# Reading a nanobody interface on a DUF5655 protein

The target is a DUF5655 domain-containing protein from Fournierella, possibly just one domain of it. Its binding site is a face of beta strands bordered by loops, and the binder is a nanobody.

Target sequence: MPRKEAGTMNGDALCFFDGKPEELALYEALEARIFSEIENVRLKVSKSQISFYSRRLFACVSFLRARRKAELPAHYIVLTLGLDRPLDTPRAAVVTEPYPNRWTHHFVLSRKEEIDDELMGWVKQAAVFAAVK

Starting nanobody: QVQLQESGGGLVQAGGSLRLSCAASGTTVDDSIFGWYRQAPGKEREFVATILFEEWTYYADSVKGRFTISRDNAKNTVYLQMNSLKPEDTAVYYCAVTVLSEGGPRYWGQGTQVTVSS

In silico complex, binder last:
């Protein structure tokens, strides 16, 4: 299973975005903030997702269709976060409760400006929540 | 329209294994979360397992370590491998799908009976 050290782009992550330069730019901005702001982060690249772990999986990046096709930007990534409560924010395209008291939030990101302190606050909460469960 | 069909239920002795299948149509892996639920006679339906993507899974505490949820994207099918079965696992098992591109509505299959004898 490929792993990434801080400050070096994973070769498998680059392949995940092959032919998708706009999506890669969004991902790089997000990845940089995650590794900078969350301690002991590892990632794993799979066919359909890039998973972020501290001790446990707390976030995924994917191309999930979290809205109807006509409502999706031409170039986007989806950040998925697991929390112990649903967020009341229009920024989450879909919020579901796949298991009692575990809420997944799917954020469609299409501009680097959306990777802001509010979003990173939620990422940090997801990392804390994953660590205690 | 979304349709789910469960199969693979039956009668098995305690300690045995069964594999349930859920064939889906009208939805794709790109916009869906799949799960298994069960309902024993006289009880409320309860969560068993769910899978998001390839490896983001959750399990009820009562089945953790014994049950494994998985999916085969080419067949648009979700599985529940049930090992070390106990009489307490006796229930009708339902497949469910949450369609994210529609805002998260959940659709249910008709169910398949699992009976575990002592």
């Amino acid at each position: 299973m490929p792993r990434k050290e801080a400050g070096t782009m994973n070769g498998d992550a680059l392949c995940f975005f092959d032919g998708k330069p706009e999506e890669l730019a969004l991902y790089e901005a997000l990845e940089a903030r995650i590794f900078s702001e969350i301690e002991n982060v590892r990632l794993k690249v799979s066919k359909s997702q890039i998973s972020f772990y501290s001790r446990r999986l707390f976030a995924c990046v994917s191309f999930l269709r979290a809205r109807r096709k006509a409502e999706l930007p031409a170039h986007y990534i989806v950040l998925t976060l697991g929390l112990d409560r649903p967020l009341d924010t229009p920024r989450a395209a879909v919020v579901t409760e796949p298991y009692p008291n575990r809420w997944t939030h799917h954020f469609v990101l299409s501009r680097k400006e959306e990777i802001d302190d509010e979003l990173m606050g939620w990422v940090k909460q997801a990392a804390v929540f994953a660590a205690v469960k | 329209q979304v349709q789910l069909q469960e199969s693979g239920g039956g009668l098995v002795q305690a300690g045995g294994s069964l594999r349930l299948s859920c064939a889906a149509s009208g939805t794709t892996v790109d916009d869906s979360i799949f799960g298994w639920y069960r309902q024993a006679p006289g009880k409320e339906r309860e969560f068993v397992a769910t899978i998001l993507f390839e490896e983001w899974t959750y399990y009820a505490d009562s089945v953790k370590g014994r049950f494994t949820i998985s999916r085969d994207n080419a067949k648009n099918t979700v599985y529940l491998q049930m090992n070390s079965l106990k009489p307490e696992d006796t229930a009708v098992y339902y497949c469910a799908v949450t369609v994210l591109s529609e805002g998260g509505p959940r659709y249910w299959g008709q169910g398949t009976q699992v009976t575990v004898s002592s």

Residues are numbered sequentially along each chain, not by an antibody scheme. Every structure and effect here is predicted, and none is measured. Each candidate mutates the parent, the best nanobody so far.

## CDR3 and the Tyr99 loop of the target

Problem: Pro105 in CDR3 has no steady contact with the target. Does Pro105 to Thr send predicted binding up, down or nowhere?

Solution: Up, and the mutation is kept. Thr105 makes no steady contact either. Elsewhere, binder Tyr37 gains a hydrogen bond to the backbone of target Pro98, while several CDR2 contacts disappear. Removing proline's rigid ring may let the loop settle differently, but the contacts give no clear explanation.

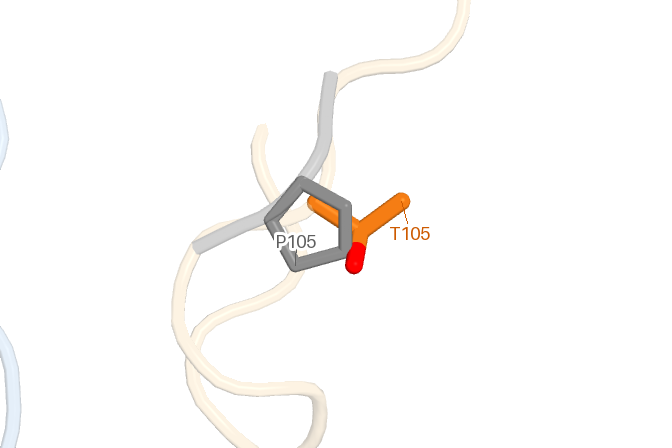
Pro105 to Thr, with the old side chain gray and the new one orange; target residues, blue in these close-ups, are too distant to appear. Each close-up shows one of several predicted models, with close polar atoms joined by dashes; the text counts only contacts that most of the models share.

Problem: Val29 has no steady contact, and Tyr58 rests against target Arg102. Imagine Val29 to Phe with Tyr58 to His. How would predicted affinity compare?

Solution: It is higher, so both mutations carry forward. His58 lies against target Tyr99 and Arg102 and hydrogen bonds to the arginine, while Phe29 makes no steady contact. Binder Arg106 also bonds to the backbone of target Glu97. The small polar ring may suit this loop, but neither mutation can be credited alone.

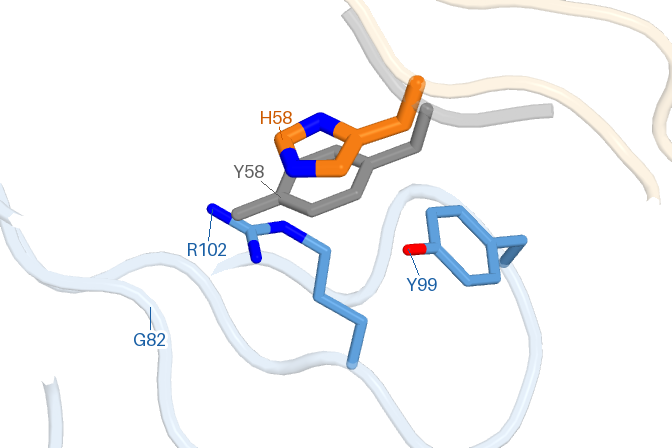
Tyr58 to His beside target Tyr99 and Arg102.

## CDR2 and its neighbors

Problem: Phe53 touches target Gln49, Cys60, Ser62 and Leu64. Trp56 covers target Leu57 through Cys60, plus Thr80 and Leu81. Would Phe53 to Val with Trp56 to Asp be preferred over the parent?

Solution: No, the parent is predicted to bind far better. Val53 only grazes target Gln49 and Leu64, and Asp56 retains just Leu57. Binder Glu55 also loses its salt bridge. Removing both rings probably uncovers a largely nonpolar surface that suits a carboxylate poorly.

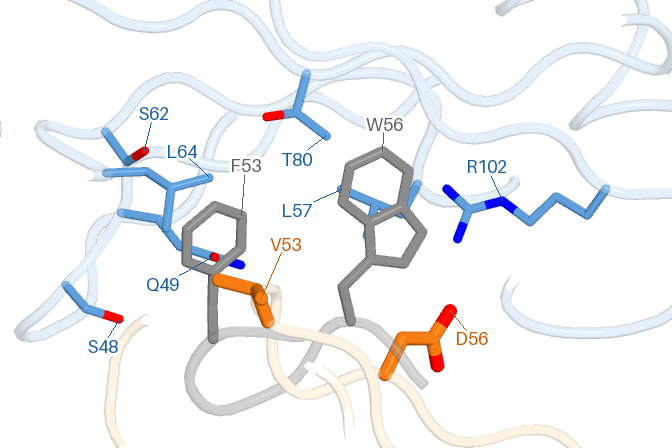
Phe53 to Val and Trp56 to Asp near target Gln49, Leu57, Leu64 and Thr80.

Problem: Glu54 hydrogen bonds to the backbone of target Lys47 and, through its own backbone, to Gln49. Ser101 touches target Arg65. Does Glu54 to Leu with Ser101 to Lys compromise binding?

Solution: Yes, predicted binding weakens. Leu54 loses both bonds and just brushes target Gln49, while Lys101 brings positive charge close to target Arg65. Lost bonds and repulsion could each contribute.

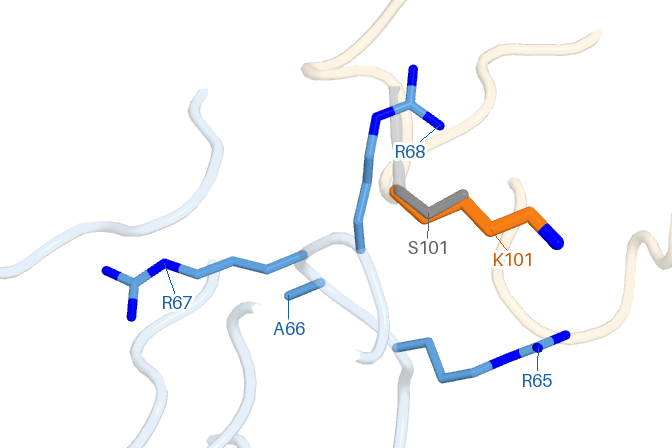
Ser101 to Lys beside target Arg65, Arg67 and Arg68.

Problem: Asp31 touches target Leu64 and Arg65 and bonds to the latter's backbone. Glu54 has the two bonds just described. With Asp31 to Ile and Glu54 to Leu, is predicted binding up, down or flat?

Solution: Down. Ile31 keeps only contact with target Arg65, and Leu54 skims target Ser48 and Gln49. Hydrocarbon side chains cannot supply hydrogen bonds. Leu54 appears in two weaker candidates, which casts suspicion on it without isolating it.

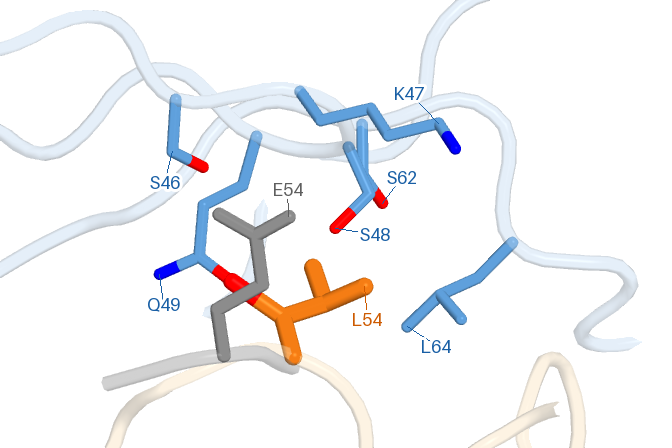
Glu54 to Leu beside target Ser46, Lys47, Ser48 and Gln49.

Problem: Thr28 has no steady contact, while His58 touches target Tyr99 and bonds to Arg102. Picture Thr28 to Asp with His58 to Tyr. How would affinity compare?

Solution: Predicted affinity is lower. Yet Asp28 gains a salt bridge to target Arg65, and Tyr58 reproduces the histidine's contacts, hydrogen bond included. The contacts do not explain this decline.

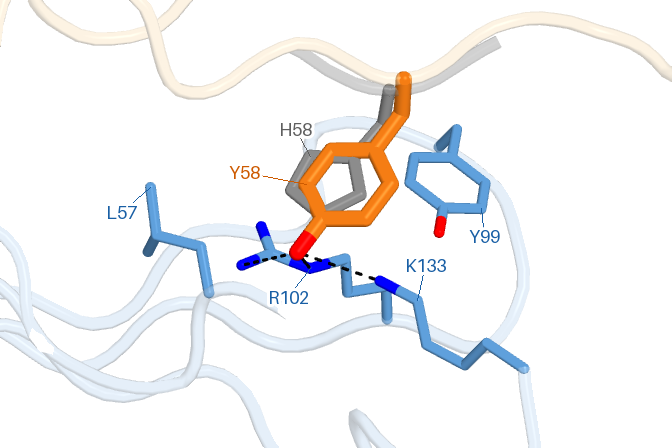
His58 to Tyr near target Leu57, Tyr99 and Arg102.

## CDR3, CDR2 and the strand face

Problem: Gly103 grazes target Val94, and Arg106 bonds to the backbone of target Glu97. Would Gly103 to Asn with Arg106 to Gly be preferred?

Solution: No, neither is predicted to bind better, so the parent stays. Asn103 brushes target Ala93 and Val94, and Gly106 has no steady contact. The arginine's bond may be dispensable, or offset by new CDR2 contacts with target Ser46 and Ser48.

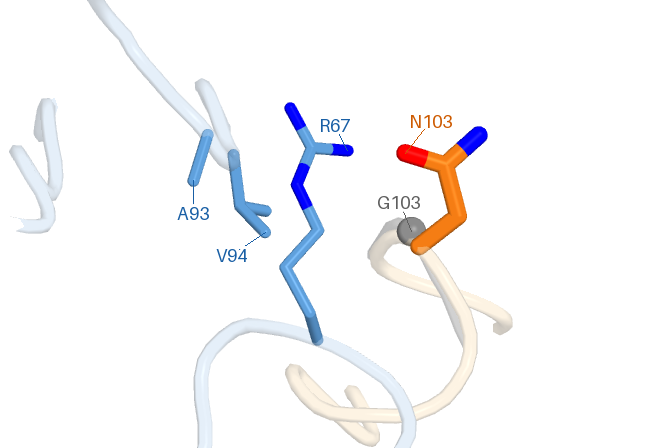
Gly103 to Asn near target Arg67, Ala93 and Val94.

Problem: Leu100 nestles against target Leu64 and His106. Does Leu100 to Arg compromise binding?

Solution: Yes, the predicted loss is large. The nanobody adopts a different pose, with Arg100 forming salt bridges to target Glu28 and Glu31. The original spot, largely nonpolar and near several target arginines, probably cannot accommodate a positive charge.

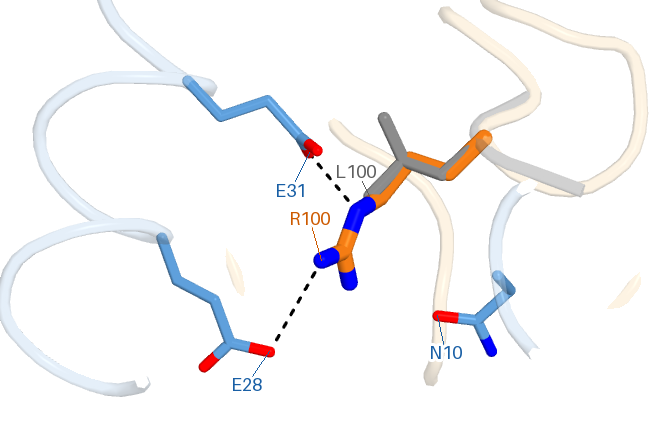
Leu100 to Arg near target Asn10, Glu28 and Glu31, with the old binder laid onto the new pose.

Problem: Trp56 spans target Leu57, Phe58, Ala59, Cys60, Thr80 and Leu81. Does Trp56 to Phe move predicted binding up, down or not at all?

Solution: Down, by a wide margin. Phe56 keeps target Leu57, Cys60 and Thr80 and adds Arg102, but no longer reaches Phe58, Ala59 or Leu81. This lone mutation suggests that aromatic character is insufficient and that the hollow needs tryptophan's broad double ring.

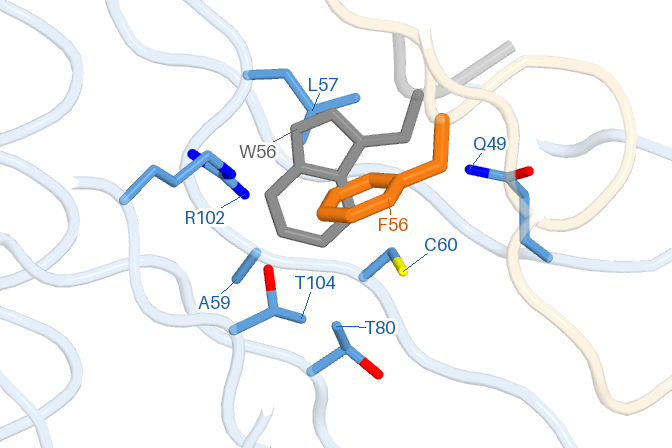
Trp56 to Phe among target Leu57, Ala59, Cys60, Thr80 and Arg102.

Problem: Leu100 touches target Leu64 and His106, and Gly104 skims target Val94 and Thr96. Imagine Leu100 to Ile with Gly104 to Thr. How would affinity compare?

Solution: It is predicted to be lower. Ile100 retains both partners and adds target Val94, and the new threonine rests on target Thr96, though binder Asp31 loses its packing against target Arg65. Both new side chains branch near the backbone and might strain CDR3, but the contacts leave the cause open.

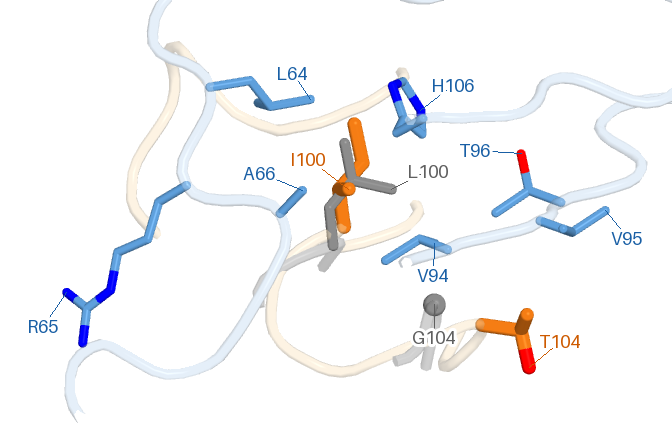
Leu100 to Ile and Gly104 to Thr near target Leu64, Val94, Thr96 and His106.

Problem: Glu55 forms a salt bridge with target Lys44 and a hydrogen bond with Ser51. Would Glu55 to His be preferred?

Solution: No, predicted binding is about equal, and the parent stays. His55 gives up both interactions and leans on target Gln49, while binder Glu54 gains a bond to target Ser46. The salt bridge seems replaceable, perhaps because water competes for its charges.

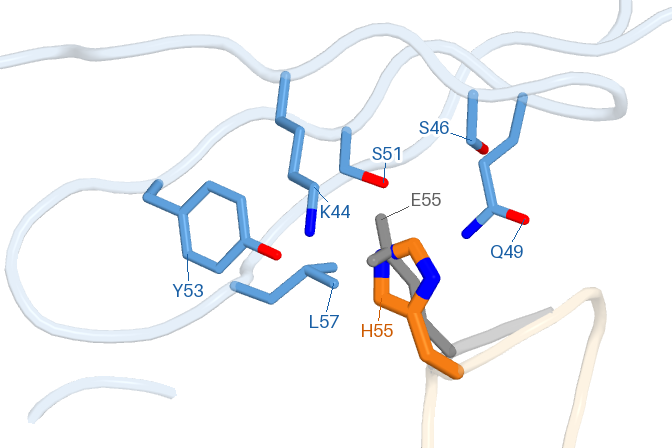
Glu55 to His near target Lys44, Gln49 and Ser51.

## CDR1 and the site's edges

Problem: Ile33 makes only glancing contact with target Thr96 and His106. Does Ile33 to Glu compromise binding?

Solution: No, it is a predicted improvement and becomes the parent. Glu33 settles against target Pro98. Binder Leu52 now meets target His106, binder Phe53 regains target Thr80, and binder Glu54 bonds to the backbone of target Ser48. Glu33 forms no salt bridge, so the benefit may come from better seating of nearby CDR2.

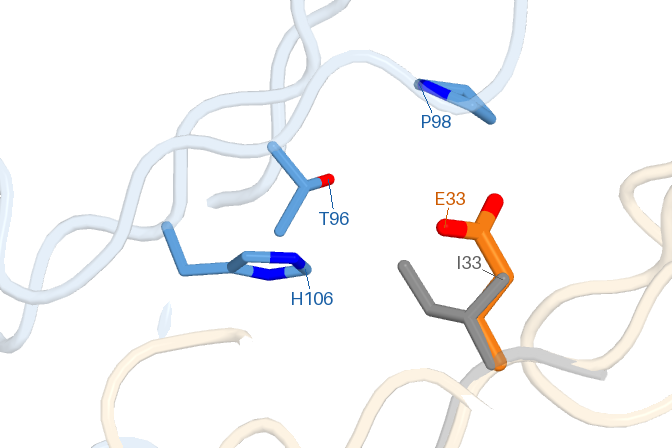
Ile33 to Glu near target Thr96, Pro98 and His106.

Problem: Thr28 has no steady partner. With Thr28 to Ile, is predicted binding up, down or flat?

Solution: Flat, and the mutation is not kept. Ile28 reaches target Arg65, but touching a flexible side chain at the rim probably adds little.

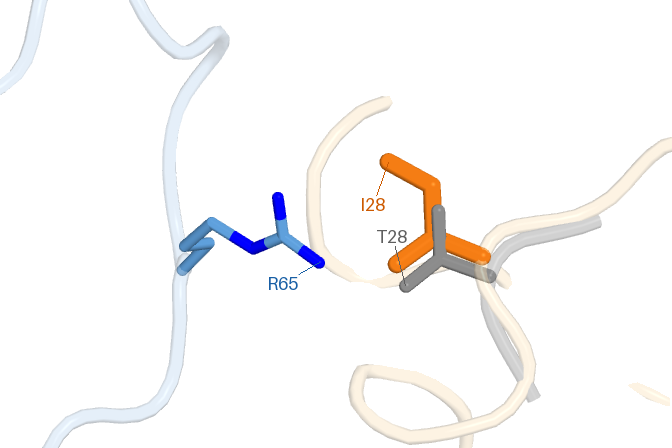
Thr28 to Ile beside target Arg65.

## Around target Leu64

Problem: Leu100 sits against target Leu64 and His106. Suppose the only mutation is Leu100 to Met. How would affinity compare?

Solution: Predicted affinity is roughly unchanged, so leucine stays. Met100 keeps both partners and adds target Val94 and Thr96. Another nonpolar side chain apparently serves equally well, with no reward for extra reach.

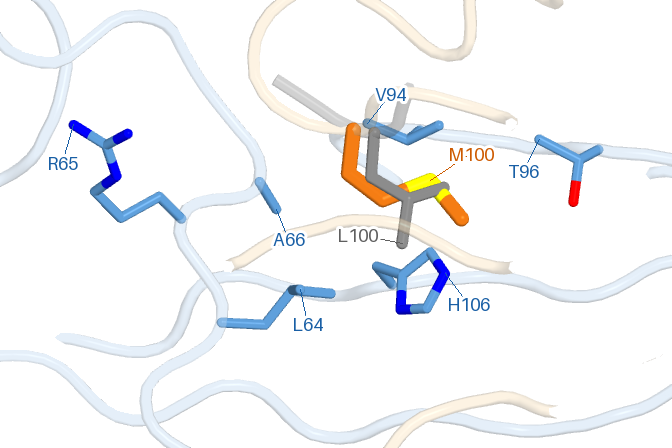
Leu100 to Met among target Leu64, Val94, Thr96 and His106.

Problem: Phe53 touches target Gln49, Cys60, Ser62, Leu64 and Thr80, and Leu100 touches target Leu64 and His106. Would Phe53 to Leu with Leu100 to Phe be preferred?

Solution: No, the two are predicted to bind about equally, and the parent stays. Leu53 retains only target Gln49 and Ser62, while Phe100 adds target Val94. Both positions may tolerate other sizable hydrophobic residues, or a gain may mask a loss.

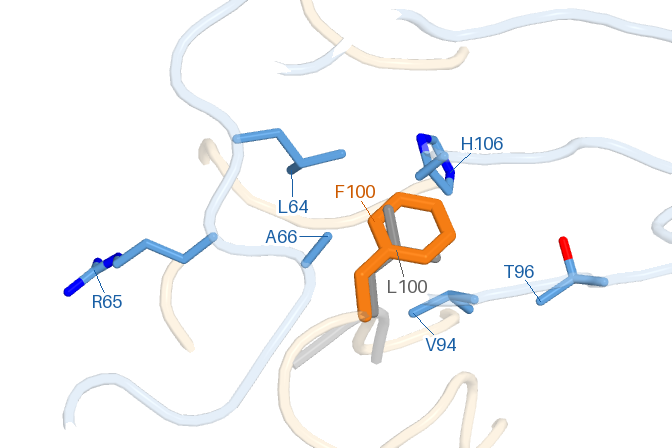
Leu100 to Phe among target Leu64, Val94 and His106.

Problem: Leu52 touches target His106, which Leu100 contacts along with target Leu64. Does Leu52 to Tyr with Leu100 to Tyr compromise binding?

Solution: Yes, it is predicted to weaken. Tyr52 hydrogen bonds to target Thr104. Tyr100 bonds to target His106 and touches Leu64, Ala66 and Val94. Meanwhile, binder Asp31 loses target Leu64 and its bond to the Arg65 backbone, though binder Asp30 engages that arginine. Two bulky rings may shift CDR1, at a cost the new bonds do not repay.

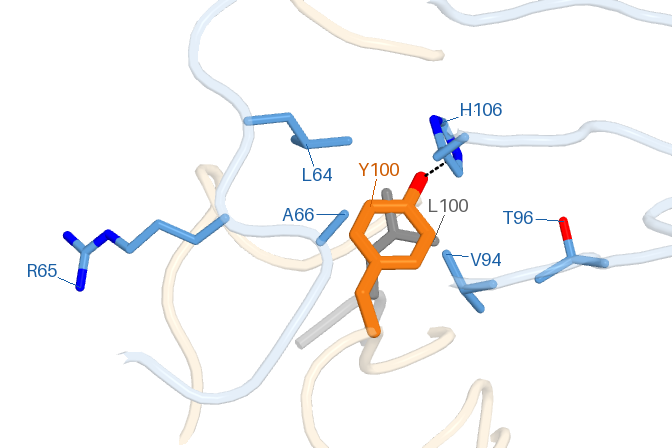
Leu100 to Tyr near target Leu64, Ala66, Val94 and His106.

Problem: Phe53 stretches from target Gln49 to Leu64 and Thr80, and Leu100 meets target Leu64 and His106. Do Phe53 to Asp and Leu100 to Ile leave predicted binding up, down or flat?

Solution: Down. Asp53 bonds to target Ser46 and Ser48 and keeps Gln49, but abandons the ring's other partners. Ile100 adds target Ala66 and Val94. Lost nonpolar cover is a plausible cause, although Ile100 also appeared in an earlier weaker candidate and may share responsibility.

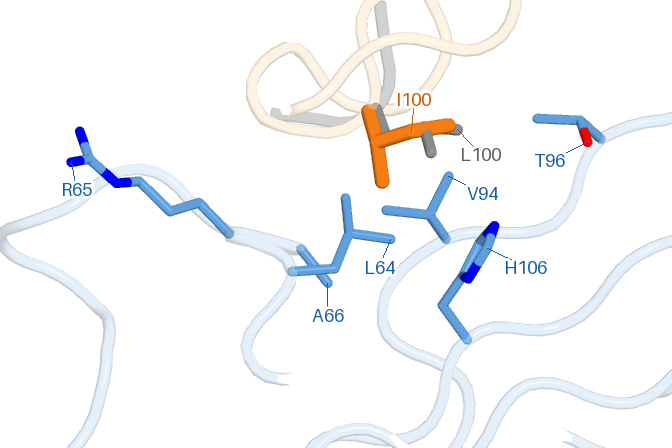
Leu100 to Ile near target Leu64, Ala66, Val94 and His106.

Problem: Asp31 touches target Leu64 and holds Arg65 by a salt bridge and a bond to its backbone. Imagine Asp31 to Ser. How would affinity compare?

Solution: Predicted affinity is comparable, so the parent stays. Ser31 only brushes those two residues, while binder Ser101 picks up target Arg65. This salt bridge also appears dispensable.

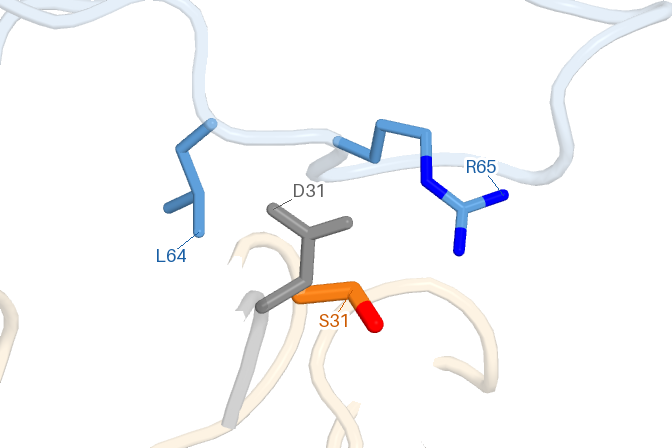
Asp31 to Ser beside target Leu64 and Arg65.

## The whole interface

The best design carries Val29 to Phe, Ile33 to Glu, Tyr58 to His and Pro105 to Thr. It is predicted to bind far better than the start, with a confidently modelled interface.

Best nanobody: QVQLQESGGGLVQAGGSLRLSCAASGTTFDDSEFGWYRQAPGKEREFVATILFEEWTHYADSVKGRFTISRDNAKNTVYLQMNSLKPEDTAVYYCAVTVLSEGGTRYWGQGTQVTVSS

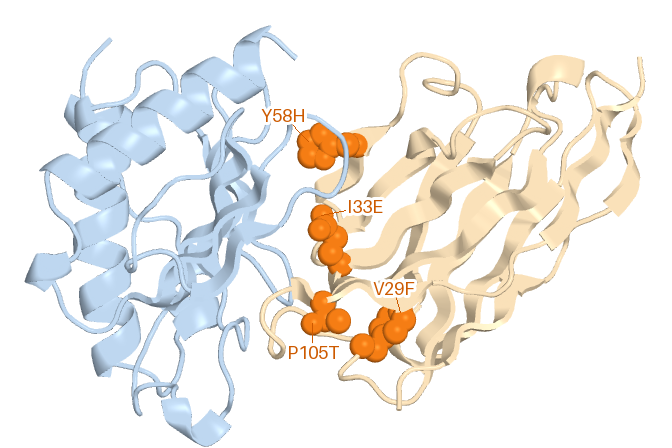
The final complex, with the target pale blue, the binder pale orange and side chains that differ from the start as orange spheres.

Above all, the predictions favor binder Trp56 over the target strands around Cys60 and Thr80, and a nonpolar residue at binder position 100 against target Leu64 and His106. Leucine and methionine both serve there. Binder position 53 seems to want a sizable hydrophobic residue, with phenylalanine or leucine the supported choices.

Around this core, they favor binder Glu33 by target Pro98 and Thr105 in CDR3. Support for binder Glu54 at the target's Lys47 loop, His58 by target Arg102, and Phe29 comes only from paired mutations. The salt bridges of binder Asp31 and Glu55 each look optional.

The predictions argue against shrinking Trp56 or placing arginine at 100 and, less firmly, against leucine at 54, isoleucine at 100, or lysine near target Arg65. Added contacts alone are a poor guide to predicted improvement.